# Reading the Interface of a Minibinder on the Toxin YhaV

## The target and its site

The target was the toxin YhaV from Electrothrix, shown here as a sequence that may be only one domain of the protein. YhaV toxins belong to bacterial toxin–antitoxin systems.

Target sequence: MSVDWNLLWHPLFEERFQGLLERVEELAKRDPDGFYSHRDYKFFESVSNCIEYRIVTGPGNKEFNLSTLGKKHKNWRRAKNGLPSRYRLFFQYSSRNTEIVLVWLNDEVSIRRAGHKKDVYEIFKKMLESNVIPNSYDELVKESNFTERFGS

The binder was a minibinder of 90 residues, and its helices 2 and 3 lay against the target.

Starting binder: QDDDDDEDQQEQQQDQQELDSLLELDDDDDSFAELRHRIWRRLQAKVARLKQRQANGDSGGNAELAELIIRQLRLYFLFMRFYSSRRRRQ

This is the structural model for those sequences.
């Protein structure tokens, strides 16, 4: 009973993940014998495994439930299993459209620190309140569903 | 008689076939997500093979396998960046 989910990338996730990929490429060039043991590769692999084997398997699964942001933001989901303990990957999805929008993966300055103003959930909530990240699924798709046809 | 060399050559051919498949995708192809998943799995398999070679104390061919992994990372990234704006609604 598998669903073939369409993945969309919000620019925030795209920029973050592109940076990870570039670091892993450089690491593999400099240390072909050991790059896979480096934490940067392990982090990249964990994020990719989380997407490919957990999120797209069932974005509505209860492991992704997120109640920390309050009632106004109840449609948000976050992955934490399979990621290092202080990291979260935030997303929304639509069963009607069979779409998943990957939105934000936090960095080292926004890790999980309960009660701290730089806690990952406090930072994400501030981005929602300041409209850096739209709260609605439709606006997220509009920002993510961009196919560049800018021609040469 | 070198099974590792034959395996590497076969993987290079498969990697080229996957790149060719990407270049020939069209807007109504339902296989995009499946190809993305396959590319990621094959990359993980190459990393697993490199880990096994190191665990066995065998460093022969590691630089070549790492180069294949780098090329596969770039292919995977192209798929992760290249996604159709056409959502398949039927």
């Amino acid at each position: 009973m598998s669903v073939d989910w369409n993945l969309l990338w919000h620019p925030l996730f795209e920029e973050r993940f592109q940076g990870l990929l570039e670091r892993v490429e450089e690491l593999a060039k400099r240390d072909p014998d050991g790059f896979y043991s480096h934490r940067d590769y392990k982090f990249f692999e964990s994020v990719s495994n989380c997407i490919e084997y957990r999120i797209v398997t069932g974005p509505g699964n209860k492991e992704f439930n997120l109640s920390t942001l309050g009632k106004k933001h109840k449609n948000w989901r976050r992955a934490k299993n399979g990621l290092p303990s202080r990291y979260r990957l935030f997303f929304q999805y639509s069963s009607r459209n069979t779409e998943i929008v990957l939105v934000w993966l936090n960095d080292e300055v926004s890790i999980r620190r309960a009660g701290h103003k730089k806690d990952v959930y406090e930072i994400f909530k501030k981005m929602l309140e300041s409209n850096v990240i739209p709260n609605s699924y439709d606006e997220l798709v509009k920002e993510s569903n961009f196919t560049e046809r800018f021609g040469s | 008689q070198d099974d590792d060399d034959d395996e590497d050559q076969q993987e290079q051919q498969q990697d080229q076939q996957e790149l060719d498949s990407l270049l020939e995708l069209d807007d109504d192809d339902d296989s995009f997500a499946e190809l993305r998943h396959r590319i990621w799995r094959r990359l993980q398999a190459k990393v697993a093979r490199l880990k096994q070679r190191q665990a066995n104390g065998d460093s022969g061919g590691n630089a070549e396998l790492a180069e294949l992994i780098i090329r596969q990372l770039r292919l995977y990234f192209l798929f992760m960046r290249f996604y159709s704006s056409r959502r398949r609604r039927q």

The site combined greasy and acidic surface. The target's F17, L21, F35, Y36 and F44 offered hydrophobic and aromatic contact, while its E14, E25 and E52 offered negative charge. No binding was measured here: structures and verdicts alike were computed, each verdict being inferred from a predicted complex. Each mutant below was compared with the working design, meaning the best one so far.

## Along helix 3

The first mutant carried R89P, near the binder's C-terminal end. R89P vs. the working design: predicted equivalent. Neither R89 nor P89 held a steady contact with the target, so there was probably little to lose here. The working design stayed as it was.

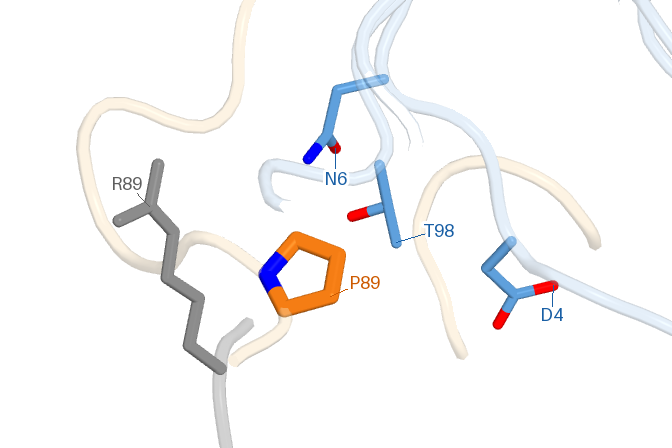
Close-up of R89P, with the old side chain in gray, the new one in orange and the target's D4, N6 and T98 in blue. Throughout, dashed lines are the polar contacts of just the one model drawn; the text counts only contacts that most of the models share.

The next edit was L73E, in the middle of helix 3. Carrying L73E, the complex was predicted to be far less stable than the working design, and the edit was dropped. L73 had packed against the target's L21 and F44. With E73 the model gave no dependable placement, so no new contacts could be read. A likely reason is that a charged side chain suits this greasy pocket badly.

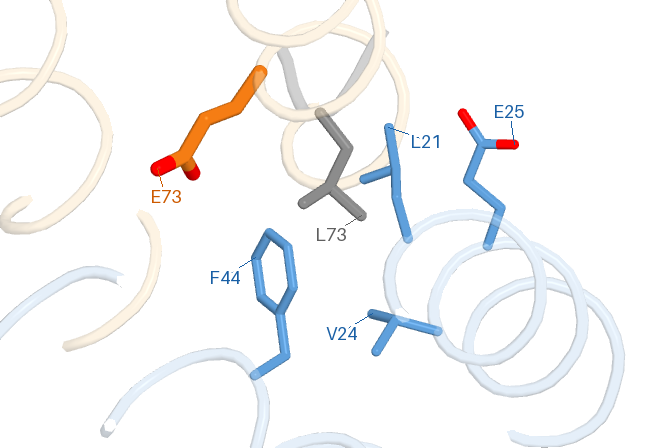
Close-up of L73E, with the target's L21, V24, E25 and F44.

## The first half of helix 2

R36F changed a residue near the start of helix 2. Predicted binding of the target after R36F deteriorated, and the working design was kept. R36 had packed on the target's E52 and formed a salt bridge with it. F36 could not be placed with confidence, but phenylalanine has no charge with which to replace that bridge, which probably mattered.

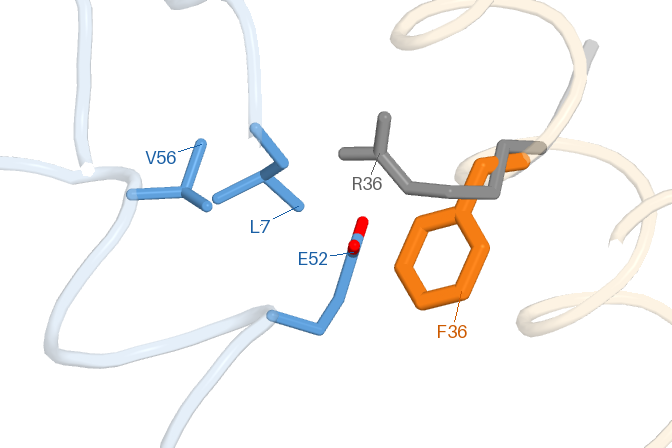
Close-up of R36F, with the target's L7, E52 and V56.

The same position then received histidine. Substitution R36H; predicted standing against the working design: underperforms it. The edit was not carried forward. The contact at stake was again the salt bridge to the target's E52. The pose of H36 was too uncertain to interpret, though histidine is mostly neutral near pH 7 and would be expected to pair with E52 less well than arginine.

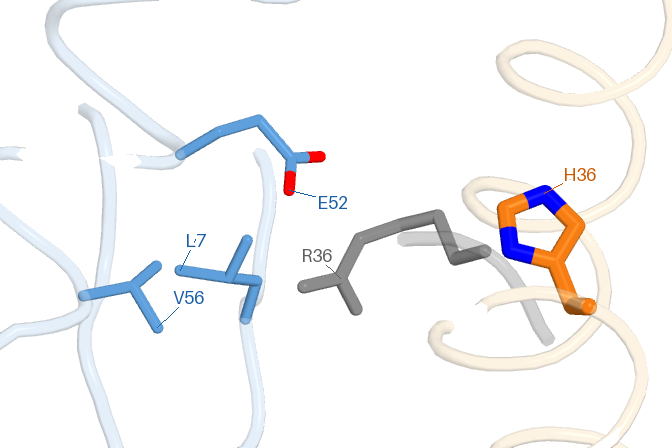
Close-up of R36H, with the target's L7, E52 and V56.

A triple mutant combined R36V, L50N and K51Q, all on helix 2. It showed reduced predicted binding to the target, and the working design stood. Before the edits, R36 bridged to the target's E52, L50 packed on F35 and Y36, and K51 packed on Y36. None of the three new side chains had a reliable position. The set removed a charge at 36 and greasy surface at 50, either of which could have hurt, and the mutant cannot divide the blame.

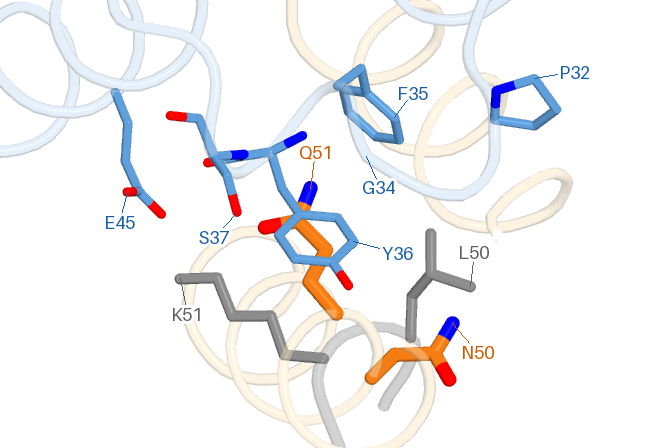
Close-up of L50N and K51Q, with the target's P32, G34, F35, Y36, S37 and E45.

## The helix 3 tail and the helix 2–3 face

R89A returned to the tail of helix 3. R89A vs. the working design: predicted equivalent, so nothing was carried forward. A89, like R89, made no steady contact with the target, which suggests that this position sits outside the working interface.

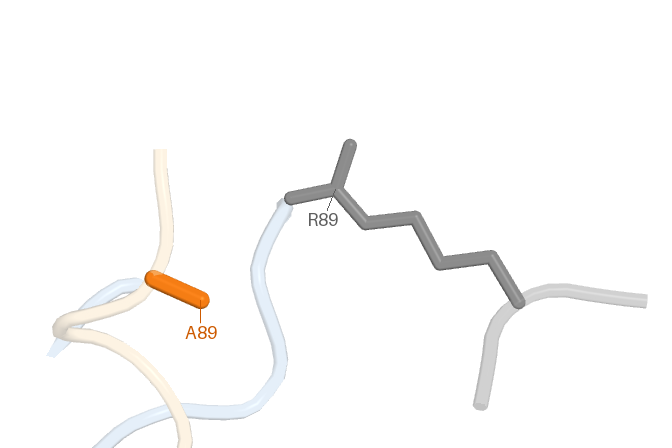
Close-up of R89A, with no target residue close enough to be drawn.

The next mutant joined V47F on helix 2 to N62D and I70T on helix 3. Carrying these three edits, the complex was predicted to be less stable than the working design, which was retained. V47 had packed on the target's Y36 and Y41, N62 had hydrogen-bonded to D33, and I70 had packed on A28. The new side chains were not placed confidently. One plausible problem was D62, which would set a negative charge near the target's own D33, but the three effects cannot be separated.

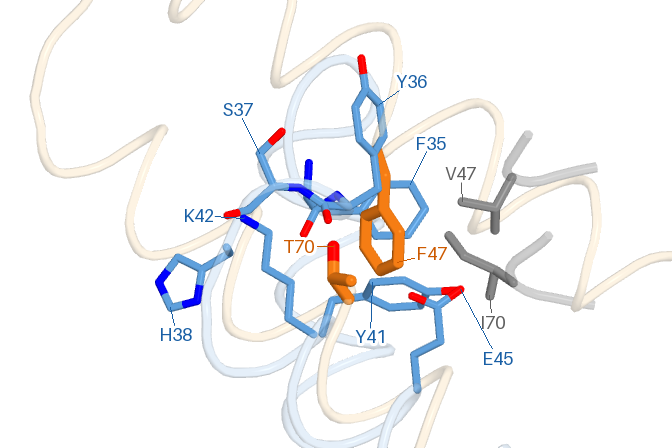
Close-up of I70T and V47F, with the target's F35, Y36, S37, H38, Y41, K42 and E45.

## Helix 3 against the strand and the helices

S84Q lay toward the C-terminal end of helix 3. Predicted binding of the target after S84Q improved, and this mutant became the working design. S84 had only grazed the target's N145. The side chain of Q84 hydrogen-bonded to the backbone of the target's W9 and S144 and also packed on W9. Glutamine's greater length and its amide group probably made this possible. Elsewhere, the binder's A33 gained contact with D4 and R87 with L8, while R81 lost its packing on W9.

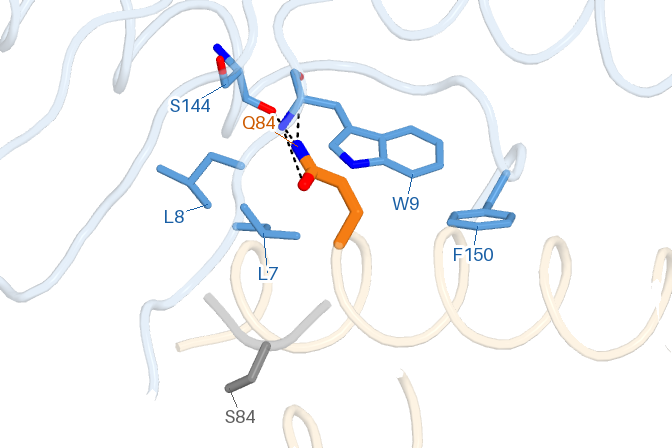
Close-up of S84Q, with the target's L7, L8, W9, S144 and F150.

I70W then changed a mid-helix residue facing the target's helices. Substitution I70W; predicted standing against the working design: far underperforms it. The edit was discarded. I70 had packed on the target's A28 and K29. W70 had no trustworthy pose, but tryptophan is much bulkier than isoleucine and may simply not have fitted.

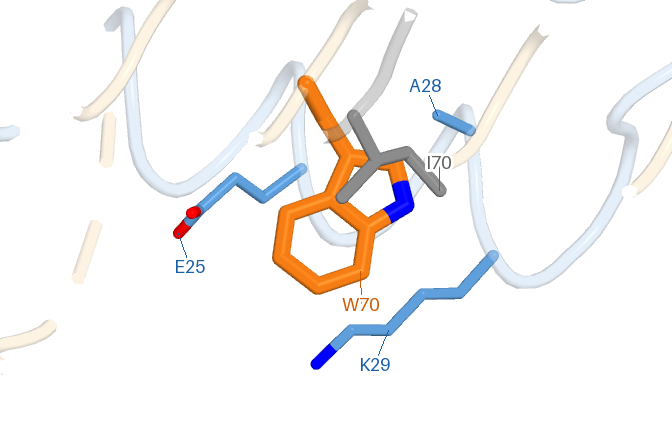
Close-up of I70W, with the target's E25, A28 and K29.

## The two ends of helix 2

Q54V sat toward the C-terminal end of helix 2. The Q54V variant showed far better predicted binding to the target and was carried forward. Q54 had packed on the target's D33 and Y36, whereas V54 kept only D33. Around it, the binder's Q44 gained packing on Y53, I70 on V24 and Y76 on W9; V47 lost Y41, I70 lost K29, and R74 no longer sat close to the like charge of K29. These mixed changes do not account for so large a gain.

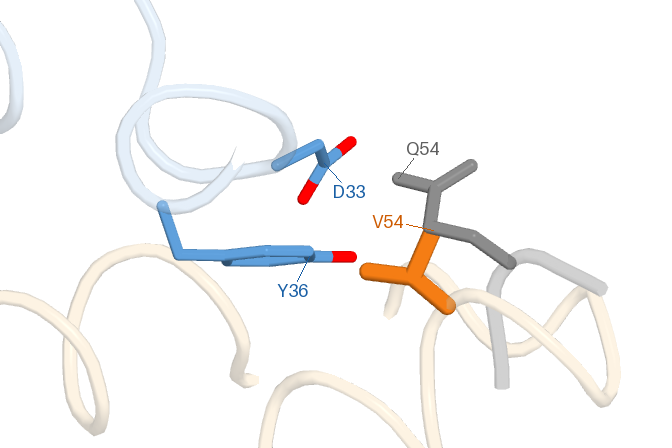
Close-up of Q54V, with the target's D33 and Y36.

D30S, at the other end of helix 2, came next. D30S vs. the working design: predicted equivalent, and the design was left alone. D30 had no steady target contact, and S30 merely brushed the target's D4, so little seems to have been at stake.

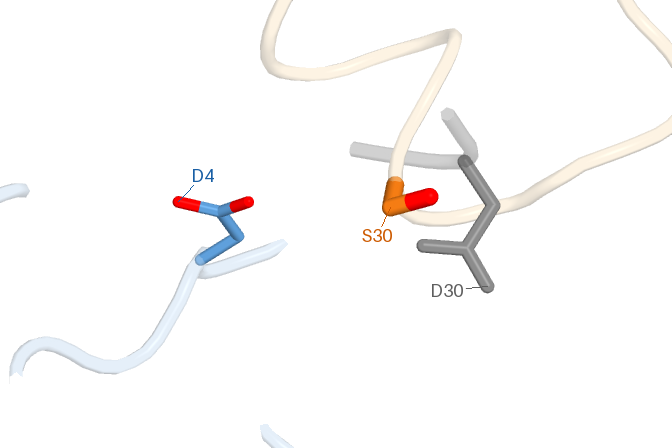
Close-up of D30S, with the target's D4.

## The charged and polar rim

One mutant combined W40F on helix 2 with R81Q and R88A on helix 3. Carrying all three, the complex was predicted to be far less stable than the working design, and the set was rejected. W40 had packed on the target's S48, E52 and Y53; F40 here kept only E52. R81 had bridged to E14, hydrogen-bonded to Q18 and packed on F146; Q81 held nothing steadily. R88 had packed on N145 and F146 and hydrogen-bonded to T147; A88 just touched F146. The whole pose shifted, and the binder's L50 lost F35 and Y36. Losing two positive charges may have contributed, but no single edit can be blamed.

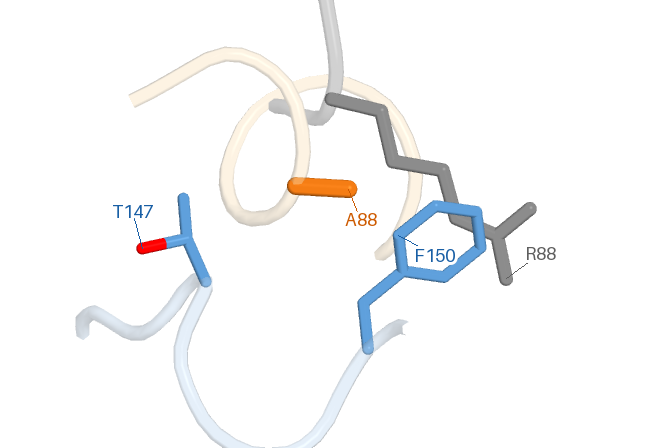
Close-up of R88A, with the target's T147 and F150.

R74V, also on helix 3, was tried alone. Predicted binding of the target after R74V deteriorated, so the edit was not kept. R74 had formed a salt bridge with the target's E25. V74 still packed on E25, but being uncharged it could not restore the bridge, a likely cause of the loss. Binder residues R36, H37 and W40 gained some packing on the target's glutamates, while Q44, Y76 and F77 each lost a contact.

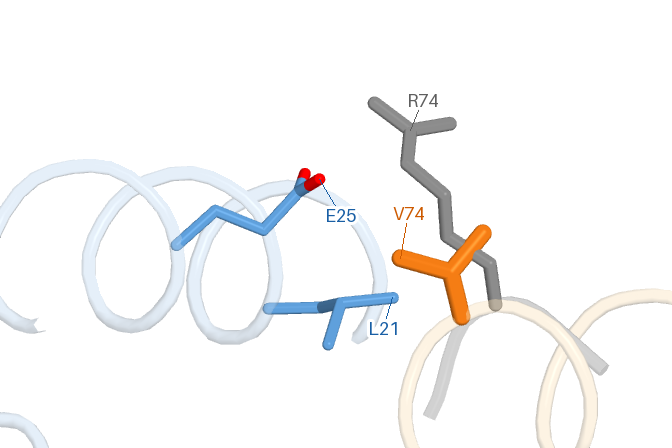
Close-up of R74V, with the target's L21 and E25.

Another triple mutant carried R36K, R81E and R87L. Substitution set R36K, R81E, R87L; predicted standing against the working design: far underperforms it. The working design remained. The three arginines had formed salt bridges with the target's E52, E14 and E99 respectively. The model offered no firm placement for their replacements. E81 would bring a negative charge toward E14, a probable source of trouble, although K36 and L87 were changed at the same time.

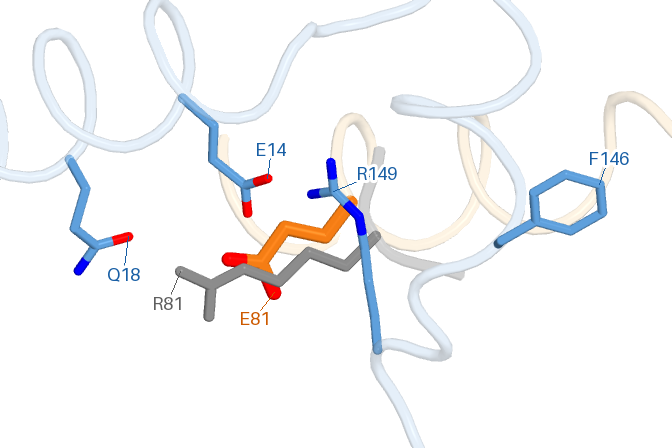
Close-up of R81E, with the target's E14, Q18, F146 and R149.

N62Q changed a residue near the start of helix 3. The N62Q variant showed far weaker predicted binding to the target and was set aside. N62 had hydrogen-bonded to the target's D33 and packed on it; Q62 barely reached it. The amide group was the same, so the extra length of glutamine may have suited this spot poorly. V54 also lost its packing on D33, and L50 lost F35.

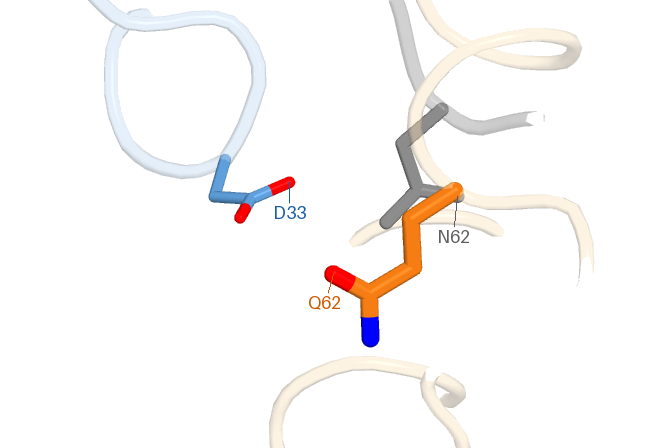
Close-up of N62Q, with the target's D33.

## The middle and start of helix 2

W40F, R41E and L43F were then combined in the middle of helix 2. W40F, R41E, L43F vs. the working design: predicted stronger, and the set was carried forward. F40 kept W40's packing on the target's S48, E52 and Y53. R41 and L43 had held no steady contact, whereas E41 hydrogen-bonded to Y53 and F43 packed on Y41, an aromatic pairing that may have helped. The binder's Q44 lost its contacts with Y53, while R36 and Y76 gained packing on E52. The gain belongs to the set, not to any one edit.

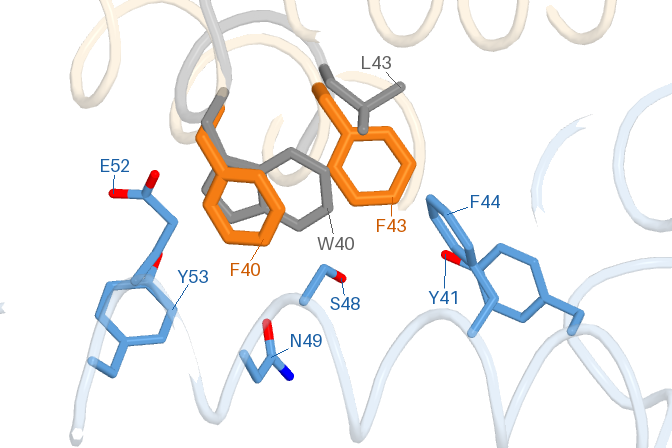
Close-up of W40F and L43F, with the target's Y41, F44, S48, N49, E52 and Y53.

D29P altered the start of helix 2. Carrying D29P, the complex was predicted to be as stable as the working design, which was kept. D29 had no steady contact; the backbone of P29 hydrogen-bonded to the target's N6. H37 also gained packing on E52, but D30 came close to the like charge of D4. The contacts do not show why the new bond brought no net gain.

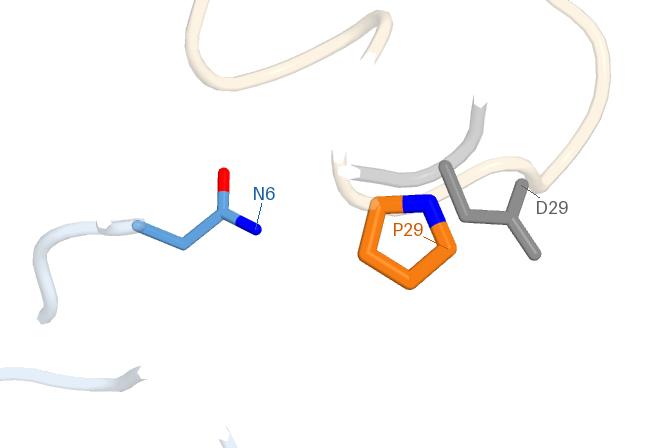
Close-up of D29P, with the target's N6.

The last mutant joined R36A and F40Y on helix 2 to R88I on helix 3. Predicted binding of the target after these edits deteriorated greatly, and the working design stood. R36 had bridged to the target's E52, packed on L7 and E52, and hydrogen-bonded through its side chain to the backbone of W5. F40 had packed on S48, E52 and Y53, and R88 had bridged to E148 and packed on N145. The new side chains had no settled positions. Two positive charges facing glutamates were lost, a likely handicap, but the share due to F40Y is unknown.

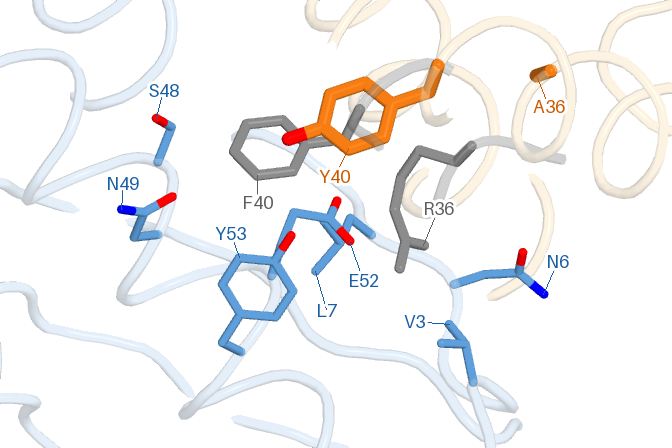
Close-up of F40Y and R36A, with the target's V3, N6, L7, S48, N49, E52 and Y53.

## The final design

The best design overall carried W40F, R41E, L43F, Q54V and S84Q. It was predicted to bind far better than the starting binder, through a confidently modelled interface.

Final binder: QDDDDDEDQQEQQQDQQELDSLLELDDDDDSFAELRHRIFERFQAKVARLKQRVANGDSGGNAELAELIIRQLRLYFLFMRFYQSRRRRQ

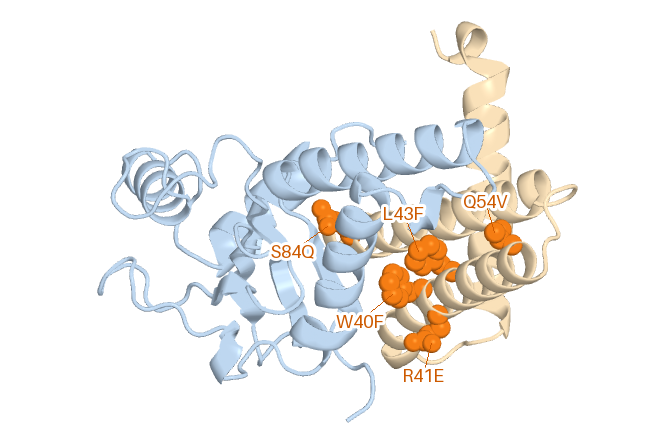
The whole final complex, with the target in pale blue, the binder in pale orange and the side chains that differ from the start as orange spheres.

## What this target wants from a binder

The predictions favor a greasy core edged with positive charge. In the core, the binder's L73 sat against the target's L21 and F44, and glutamate there was strongly disfavored. I70 faced V24, E25 and A28; tryptophan was strongly disfavored, and threonine appeared only in a losing set. L50 covered F35 and Y36, and F77 filled the space among W9, F17, L21 and F44, though F77 itself was never varied.

Around that core, arginine suited the target's glutamates. The evidence is clearest at R36, facing E52, and R74, facing E25, where single edits to uncharged or mostly neutral side chains were predicted to weaken binding. R81, R87 and R88 faced E14, E99 and E148, but they were changed only within sets, so their separate worth is uncertain.

Polar positions called for a particular fit. Asparagine at 62 suited D33, while the longer glutamine did not. At 84, glutamine was favored over the shorter serine. Valine was strongly favored over glutamine at 54, for reasons the contacts leave open. Phenylalanine at 40 fared well with E41 and F43 but poorly alongside the loss of R81 and R88, so its own effect remains unresolved.

Positions 29, 30 and 89 tolerated the changes tried and offer room for other needs. The predictions advise against placing negative charge in the greasy core, crowding position 70, or giving up the arginines at 36 and 74.